Interviewer: The target is an NTF2-related export protein from flowering plants: MAETNKGRSEEEVARAFVNHYYHLFDNDRFSLFTLYSSTSLLTFEGQKIYGVEDIFNKLKQLPFDQCRHLISTVDSQPSSMAGGCGGILVFVSGSIQLHGEDHPLRFSQTFHLVPLPQGSFFVQNEMFRLNYG

The starting binder is a nanobody, numbered sequentially along its chain: EVQLVESGGGVVQPGGSLRLSCAASGFTISDYVLYWYRQAAGIERELIASILSPRQISYVDSVKGRFTISRDNSENTMYLQMNSLRAEDTGLYYCAALRLLSFPNNPKYWGQGTLVTVSS

Predicted structure:
């Protein structure tokens, strides 16, 4: 368990990321822009979207206005990268409560967090899927 | 030392205009998302506008069409043009900055605020 960010384990980083990501998504979606780079890839319900500009435009267009994510499961593990450890795979499942809707949407979501030289992380890969059953 | 300093607040009549500035020192704003918040007496600080670039701007509904956020990276300054001011716009206006690609050590930097009073 290499220390990846000033004494934090990958599990601590993953939990902090999940809290941060969904807080931003639900309350300050504009700030999600700060988590992606030009090399990031989002797969959203099978649609591949490349780069921070297109990813952000997709996320802001989603019909999840006034939504609230309720997280059920967070799993994480370190990923191996060329030149050593450093990445973090994160799996999330839960539900999305939309304003004015009685039935929450079930979802699963994955992130691959990749370190930058100054010890920060960005989302290199992400996949999102609504779970219908 | 990282600083954000707001200026341009004052007293104005309803329907009037003010232009706020937020000057940054100790860092360059080009790598940051910038924000304006306001805080009325007895109320939590609220986000009112955000800007990354001329094509990536967001406003809360209560200020759309009346306020315009902009940034000038060469002057290291952000602006808020406030038109058609109303009494409910009275409050302390703060700028804030959040660095791109900085998770998890991504503190939001805050200015000290500039007071806007809309009164007849």
């Amino acid at each position: 368990m290499a220390e990846t960010n000033k004494g934090r384990s990958e599990e601590e980083v993953a939990r902090a990321f999940v809290n941060h990501y969904y807080h931003l998504f639900d309350n300050d979606r504009f700030s999600l822009f700060t988590l992606y780079s030009s090399t990031s890839l989002l797969t959203f319900e099978g649609q591949k979207i490349y780069g921070v500009e297109d990813i952000f435009n997709k996320l802001k267009q989603l019909p999840f206005d006034q939504c609230r994510h309720l997280i059920s499961t967070v799993d994480s593990q370190p990923s191996s990268m060329a030149g050593g450890c450093g990445g973090i795979l994160v799996f999330v499942s839960g539900s999305i409560q939309l304003h004015g809707e009685d039935h929450p949407l079930r979802f699963s979501q994955t992130f691959h967090l990749v370190p930058l030289p100054q010890g920060s992380f960005f989302v290199q890969n992400e996949m999102f899927r609504l779970n219908y059953g | 030392e990282v600083q954000l300093v707001e200026s341009g607040g004052g007293v104005v009549q309803p329907g009037g205009s003010l232009r706020l500035s937020c000057a940054a020192s100790g860092f360059t704003i080009s790598d940051y998302v910038l924000y304006w918040y306001r805080q009325a007496a007895g109320i939590e600080r609220e986000l009112i506008a955000s800007i990354l670039s001329p094509r990536q701007i967001s406003y809360v509904d209560s200020v759309k069409g009346r306020f315009t956020i902009s940034r000038d990276n060469s002057e290291n300054t952000m602006y808020l043009q406030m038109n058609s001011l109303r009494a409910e716009d009275t409050g302390l206006y703060y700028c804030a900055a959040l660095r791109l690609l900085s998770f998890p050590n991504n503190p939001k930097y805050w200015g000290q605020g500039t007071l806007v009073t809309v009164s007849s």

Designer: Every structure and effect on binding here comes from a prediction model, not a laboratory test.

Interviewer: The first round puts Y35T and L101Y into the binder. Is that bad news for binding?

Designer: Yes, predicted binding suffers badly. Binder Y35 hydrogen-bonds to target S31, while L101 lies against target Y36 and S37 and makes backbone hydrogen bonds to T34 and S120. The variant has no reliable bound arrangement, and this round cannot separate the two replacements.

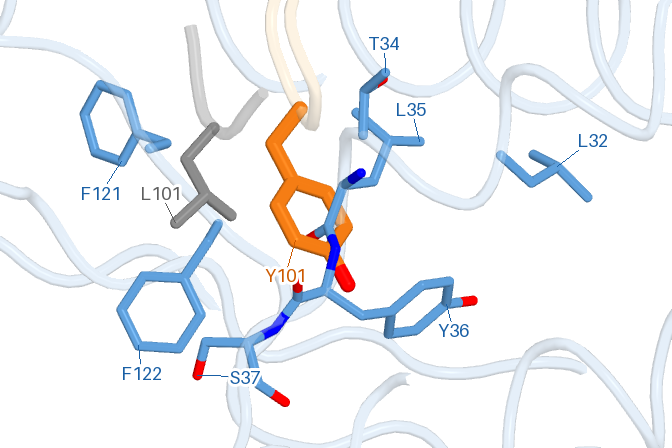
L101Y is overlaid on the earlier pose, with the old side chain gray, the new one orange and target residues, including T34, Y36 and S37, blue. Here and below, any dashes link polar atoms that lie close in one sampled model; some don't hold up in repeat predictions, and the text doesn't count them.

Interviewer: Is the variant with S50G and F103M worse at binding than the start?

Designer: Yes, far worse in the prediction. Binder S50 touches target F30, and F103 nestles against target A16, F17 and H20, its backbone bonded to that of F121. The model cannot place the variant with confidence. Losing the aromatic ring may matter, but so may the glycine.

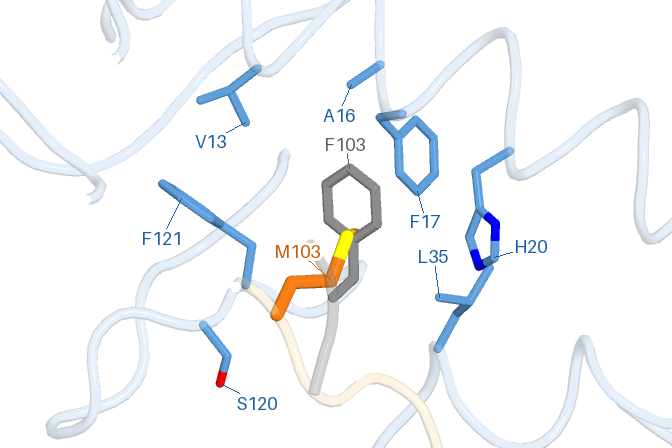
F103M is overlaid on the earlier pose beside target A16, F17, H20 and F121.

Interviewer: Could I51V with P104S give the binder a tighter hold?

Designer: No, the modelled hold is much looser. Binder I51 only grazes target F30, whereas P104 rests against target N5 and R8. No dependable pose emerges. Proline may help shape the binder's CDR3 loop, though neither replacement is isolated.

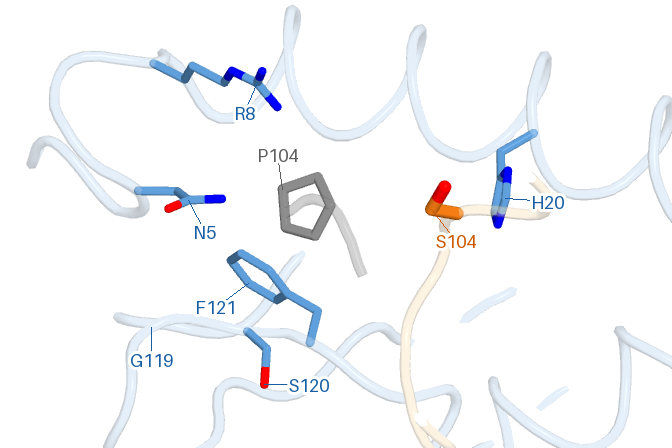
P104S is superimposed on the earlier pose near target N5 and R8.

Interviewer: By your best estimate, does L98V strengthen, weaken or preserve binding?

Designer: It strengthens predicted binding and becomes the current lead. Binder L98 sits against target T34, which the shorter valine hardly reaches. That reduced contact does not explain the gain.

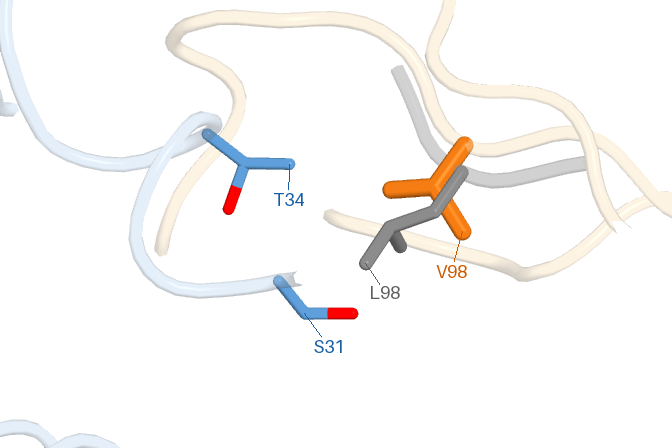
L98V is shown with target S31 and T34.

Interviewer: Is Q56I with P104F expected to keep, gain or lose binding?

Designer: It is expected to lose a great deal. Binder Q56 lies against target F30, F33 and F56 and hydrogen-bonds to E53, N57 and K60, while binder P104 now only skims the target. The variant's placement is uncertain. Isoleucine cannot make those side-chain bonds, but the bulky ring at 104 could also contribute.

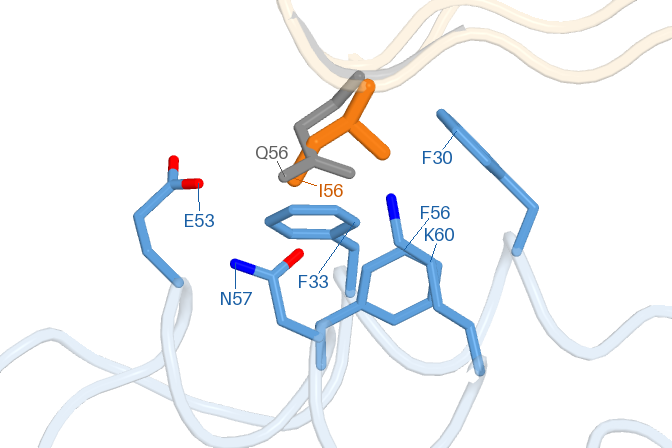
Q56I is overlaid on the earlier pose among target E53, F56, N57 and K60.

Interviewer: True or false: the variant with S102Q and N105I binds about as well as the current lead.

Designer: False; its computed binding is far worse. In the current lead, binder S102 just brushes target T34 and S120, and N105 has no consistent partner. Such sparse contacts do not explain why the variant lacks a reliable pose.

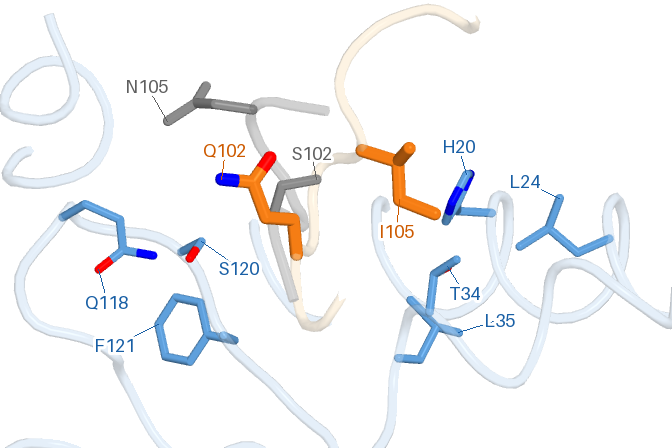
S102Q and N105I appear with target H20, T34 and S120.

Interviewer: Are R55T and L101G together bad news?

Designer: Yes, predicted binding drops sharply. Binder R55 scarcely meets target E53, but L101 now fits against target Y36, S37, L116 and F122. The variant has no convincing placement. Glycine would leave that largely hydrophobic patch uncovered, a plausible cause, although R55T comes with it.

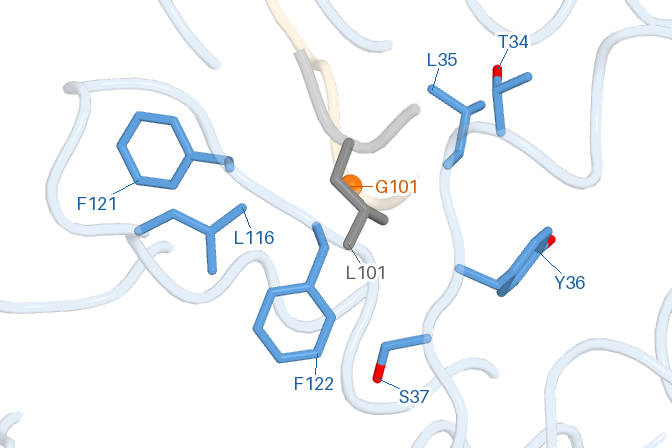
L101G is shown with target Y36, S37, L116 and F122.

Interviewer: Is V33A worse at binding than the current lead?

Designer: No, they are predicted to be comparable. Binder V33 contacts target F30 and T34, whereas alanine only grazes T34. Binder S50 also loses F30, but L52 gains target F56, and S53 gains target F33 and a hydrogen bond to E53, perhaps compensating. Valine stays.

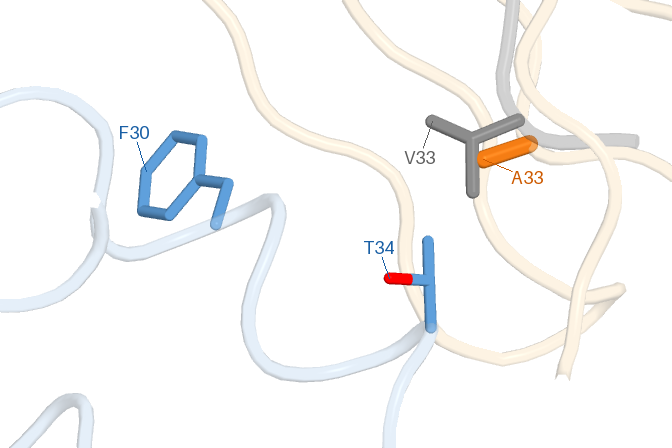
V33A appears beside target F30 and T34.

Interviewer: Could L101Y alone tighten the hold?

Designer: No, the computed hold is far looser. Leucine's fit against target Y36, S37, L116 and F122 gives way to an uncertain pose. Tyrosine is probably too bulky here, and could by itself account for the first round's loss.

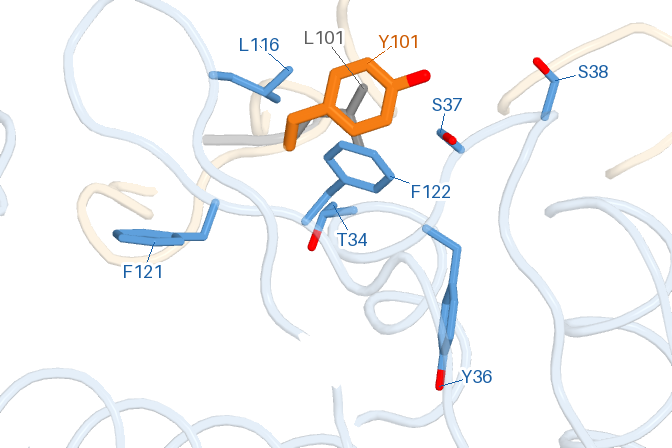
L101Y is shown among target Y36, S37, L116 and F122.

Interviewer: What is your estimate for I51L with L101D: stronger, weaker or unchanged?

Designer: Much weaker, by the model's estimate. Binder I51 has only a glancing contact with target F30, while aspartate at 101 would bring a charge up to the target's nonpolar L116 and F122. That looks costly, but with paired replacements and no trustworthy pose, it remains an inference.

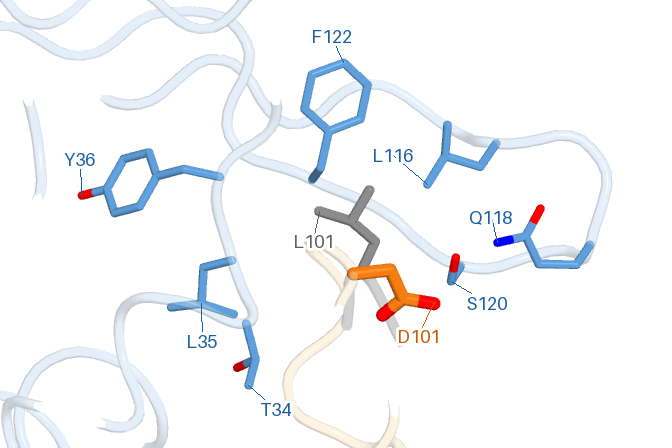
L101D is superimposed on the earlier pose near target Y36, L116 and F122.

Interviewer: Should we expect L101F to keep, gain or lose binding?

Designer: Expect a large loss. Phenylalanine is hydrophobic like leucine, yet the model finds no reliable arrangement to replace leucine's contacts around target Y36 and F122. The site seems to select for shape as well as greasiness.

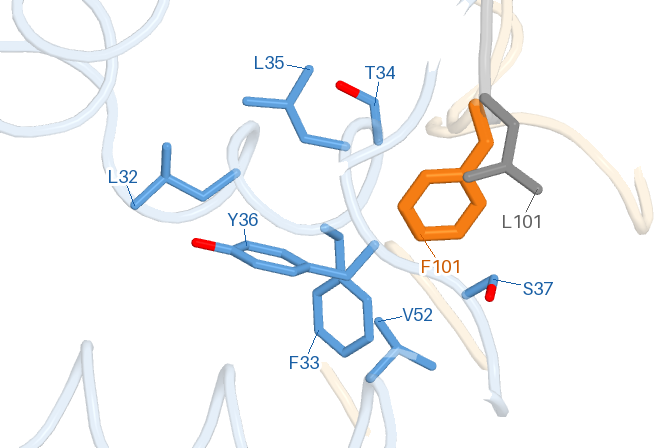
L101F is overlaid on the earlier pose beside target T34, Y36 and S37.

Interviewer: Claim: P107R and the current lead bind about equally. True or false?

Designer: False; the variant is predicted to bind better, so P107R joins L98V in the current lead. Neither proline nor arginine holds a steady contact with the target. Binder N106 gains packing against target H20, and Q56 loses its hydrogen bond to target K60. The benefit may be indirect, since these shifts do not clearly explain it.

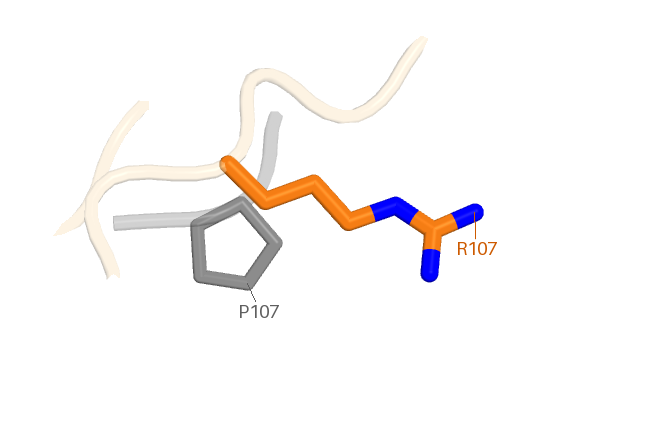
P107R is shown with no target residue close enough to draw.

Interviewer: Is V98L with L100R bad news for binding?

Designer: No, good news: predicted binding rises, and both carry forward. The restored L98 meets target T34 again. Binder position 100 trades T34 for target F33 and a hydrogen bond to the backbone of Y36, chemistry that suits arginine's long stem and polar tip. Binder V33 and S53 also gain target F33, and L52 gains F56, while V33 and S50 leave F30. Neither replacement can take sole credit.

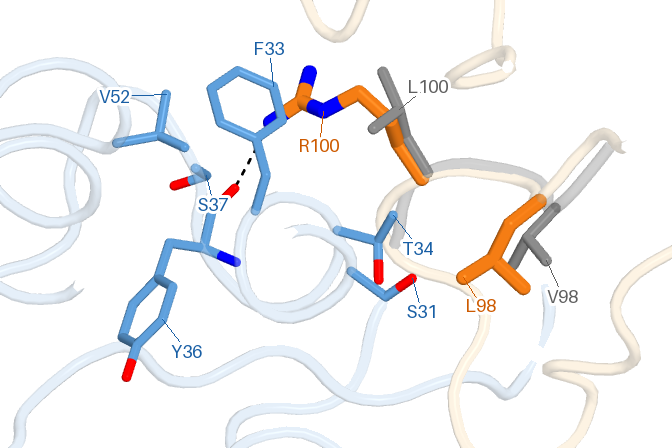
V98L and L100R appear with target F33, T34 and Y36.

Interviewer: Does Q56F bind worse than this new lead?

Designer: Yes, worse in the model. The ring lies against target F30, F33, E53 and F56, but gives up glutamine's hydrogen bonds to E53, N57 and K60. Neighbouring binder contacts also shift back toward target F30. Aromatic packing apparently cannot make up for leaving those polar partners.

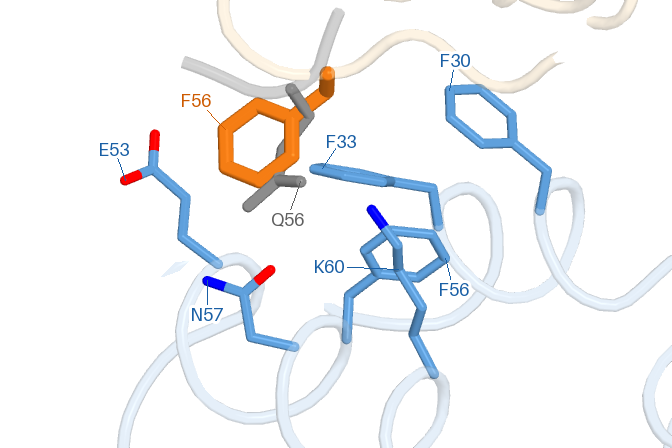
Q56F is shown among target F30, F33, E53, F56, N57 and K60.

Interviewer: Could R100N with L101V give a tighter hold?

Designer: No, a much looser one is predicted. Asparagine only brushes target F33 and T34, without arginine's bond to Y36. Valine keeps target F122 but loses leucine's other packing and its backbone bonds, and binder S102 takes over the bond to T34. The loop seems to reseat itself, though either replacement could be responsible.

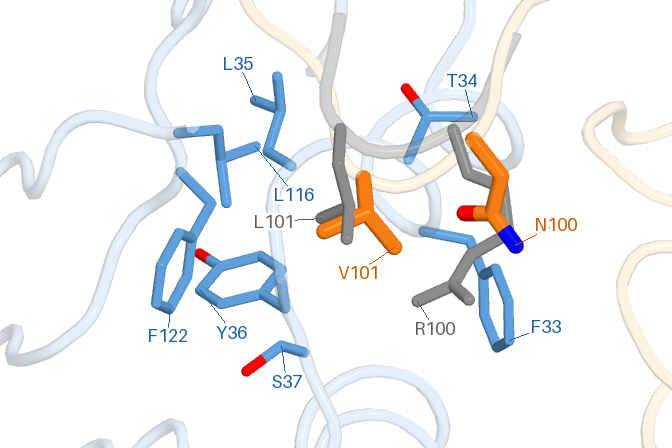
R100N and L101V appear with target F33, T34, Y36 and F122.

Interviewer: Would you estimate that R100F strengthens, weakens or preserves binding?

Designer: It greatly weakens computed binding. Phenylalanine contacts target F33 and T34 but cannot bond to the backbone of Y36. Binder S53 also loses target F33 and its hydrogen bond to E53, despite packing gains elsewhere. The rigid ring may disturb how the neighbouring loops sit.

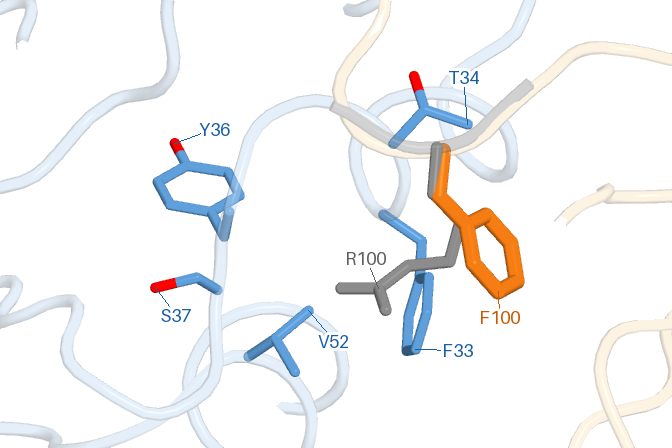
R100F is shown beside target F33, T34 and Y36.

Interviewer: Is P104Y likely to keep, gain or lose binding?

Designer: It is predicted to lose binding. Where proline only skims the surface, tyrosine hydrogen-bonds to target R8 and leans on R8 and A16. Other contacts form too, but binder F103 loses its backbone bond to target F121, N106 its bond to H20, and L101 its contact with L116. The local gain seems to cost the wider loop its fit.

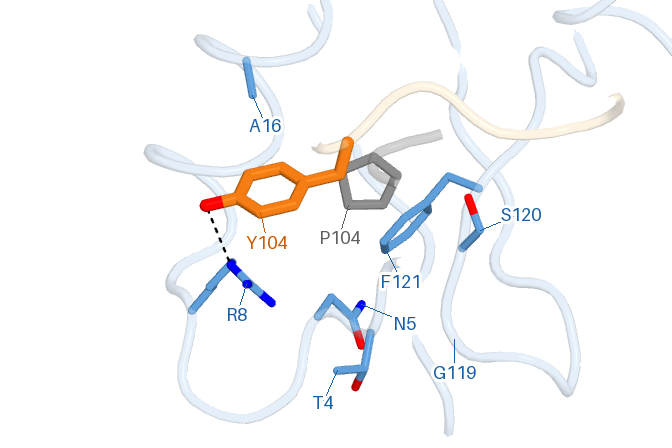
P104Y appears with target R8, A16 and F121.

Interviewer: True or false: R100T and the current lead bind about equally.

Designer: True, according to the prediction, and arginine stays. Threonine rests on target T34 in place of arginine's contacts with F33 and Y36, and binder L98 gains target S31. The Y36 bond therefore looks dispensable, so its loss alone is unlikely to explain R100F.

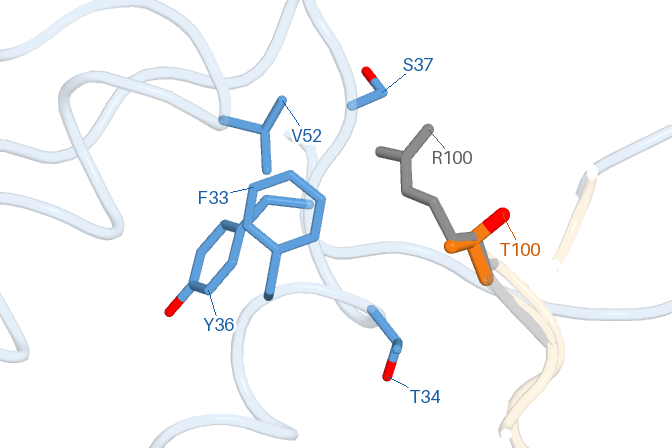
R100T is shown near target F33, T34 and Y36.

Interviewer: Which design ranks highest overall?

Designer: The one carrying L100R and P107R, with position 98 back at leucine. It is predicted to bind far better than the start, with a confidently modelled interface: EVQLVESGGGVVQPGGSLRLSCAASGFTISDYVLYWYRQAAGIERELIASILSPRQISYVDSVKGRFTISRDNSENTMYLQMNSLRAEDTGLYYCAALRRLSFPNNRKYWGQGTLVTVSS

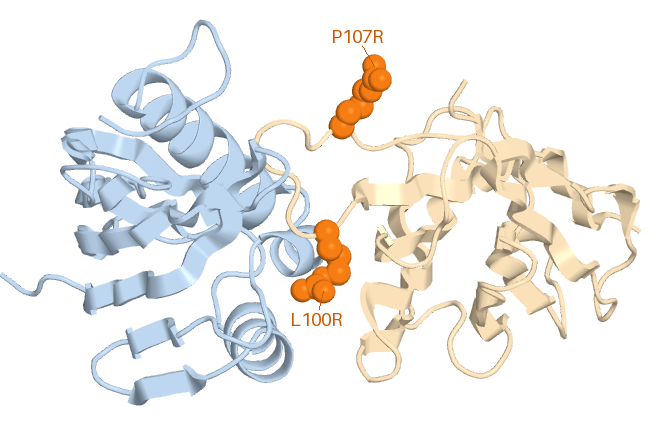
The whole final complex shows the target in pale blue and the binder in pale orange, with side chains that differ from the start as orange spheres.

Interviewer: What does this target want from a binder?

Designer: In CDR3, the predictions favor leucine at 101 against target Y36, S37, L116 and F122. They also keep phenylalanine at 103 against target A16, F17 and H20, although it is never replaced alone. Both add backbone hydrogen bonds. In CDR2, they favor glutamine at 56, able to bond to target E53, N57 and K60, while binder L52 covers the target's aromatic F30, F33 and F56. Binder Y35, S53 and N106 add hydrogen bonds to target S31, E53 and H20 respectively, and binder K108 forms a salt bridge with target D28.

Binder position 100 accepts arginine or threonine, 33 accepts valine or alanine, and 107 does better with arginine than proline despite having no steady contact. The predictions argue against aromatic rings at 56, 100, 101 and 104, and, less directly, against shortening or charging 101. They favor preserving the backbone bonds of CDR3 over adding contacts at their expense.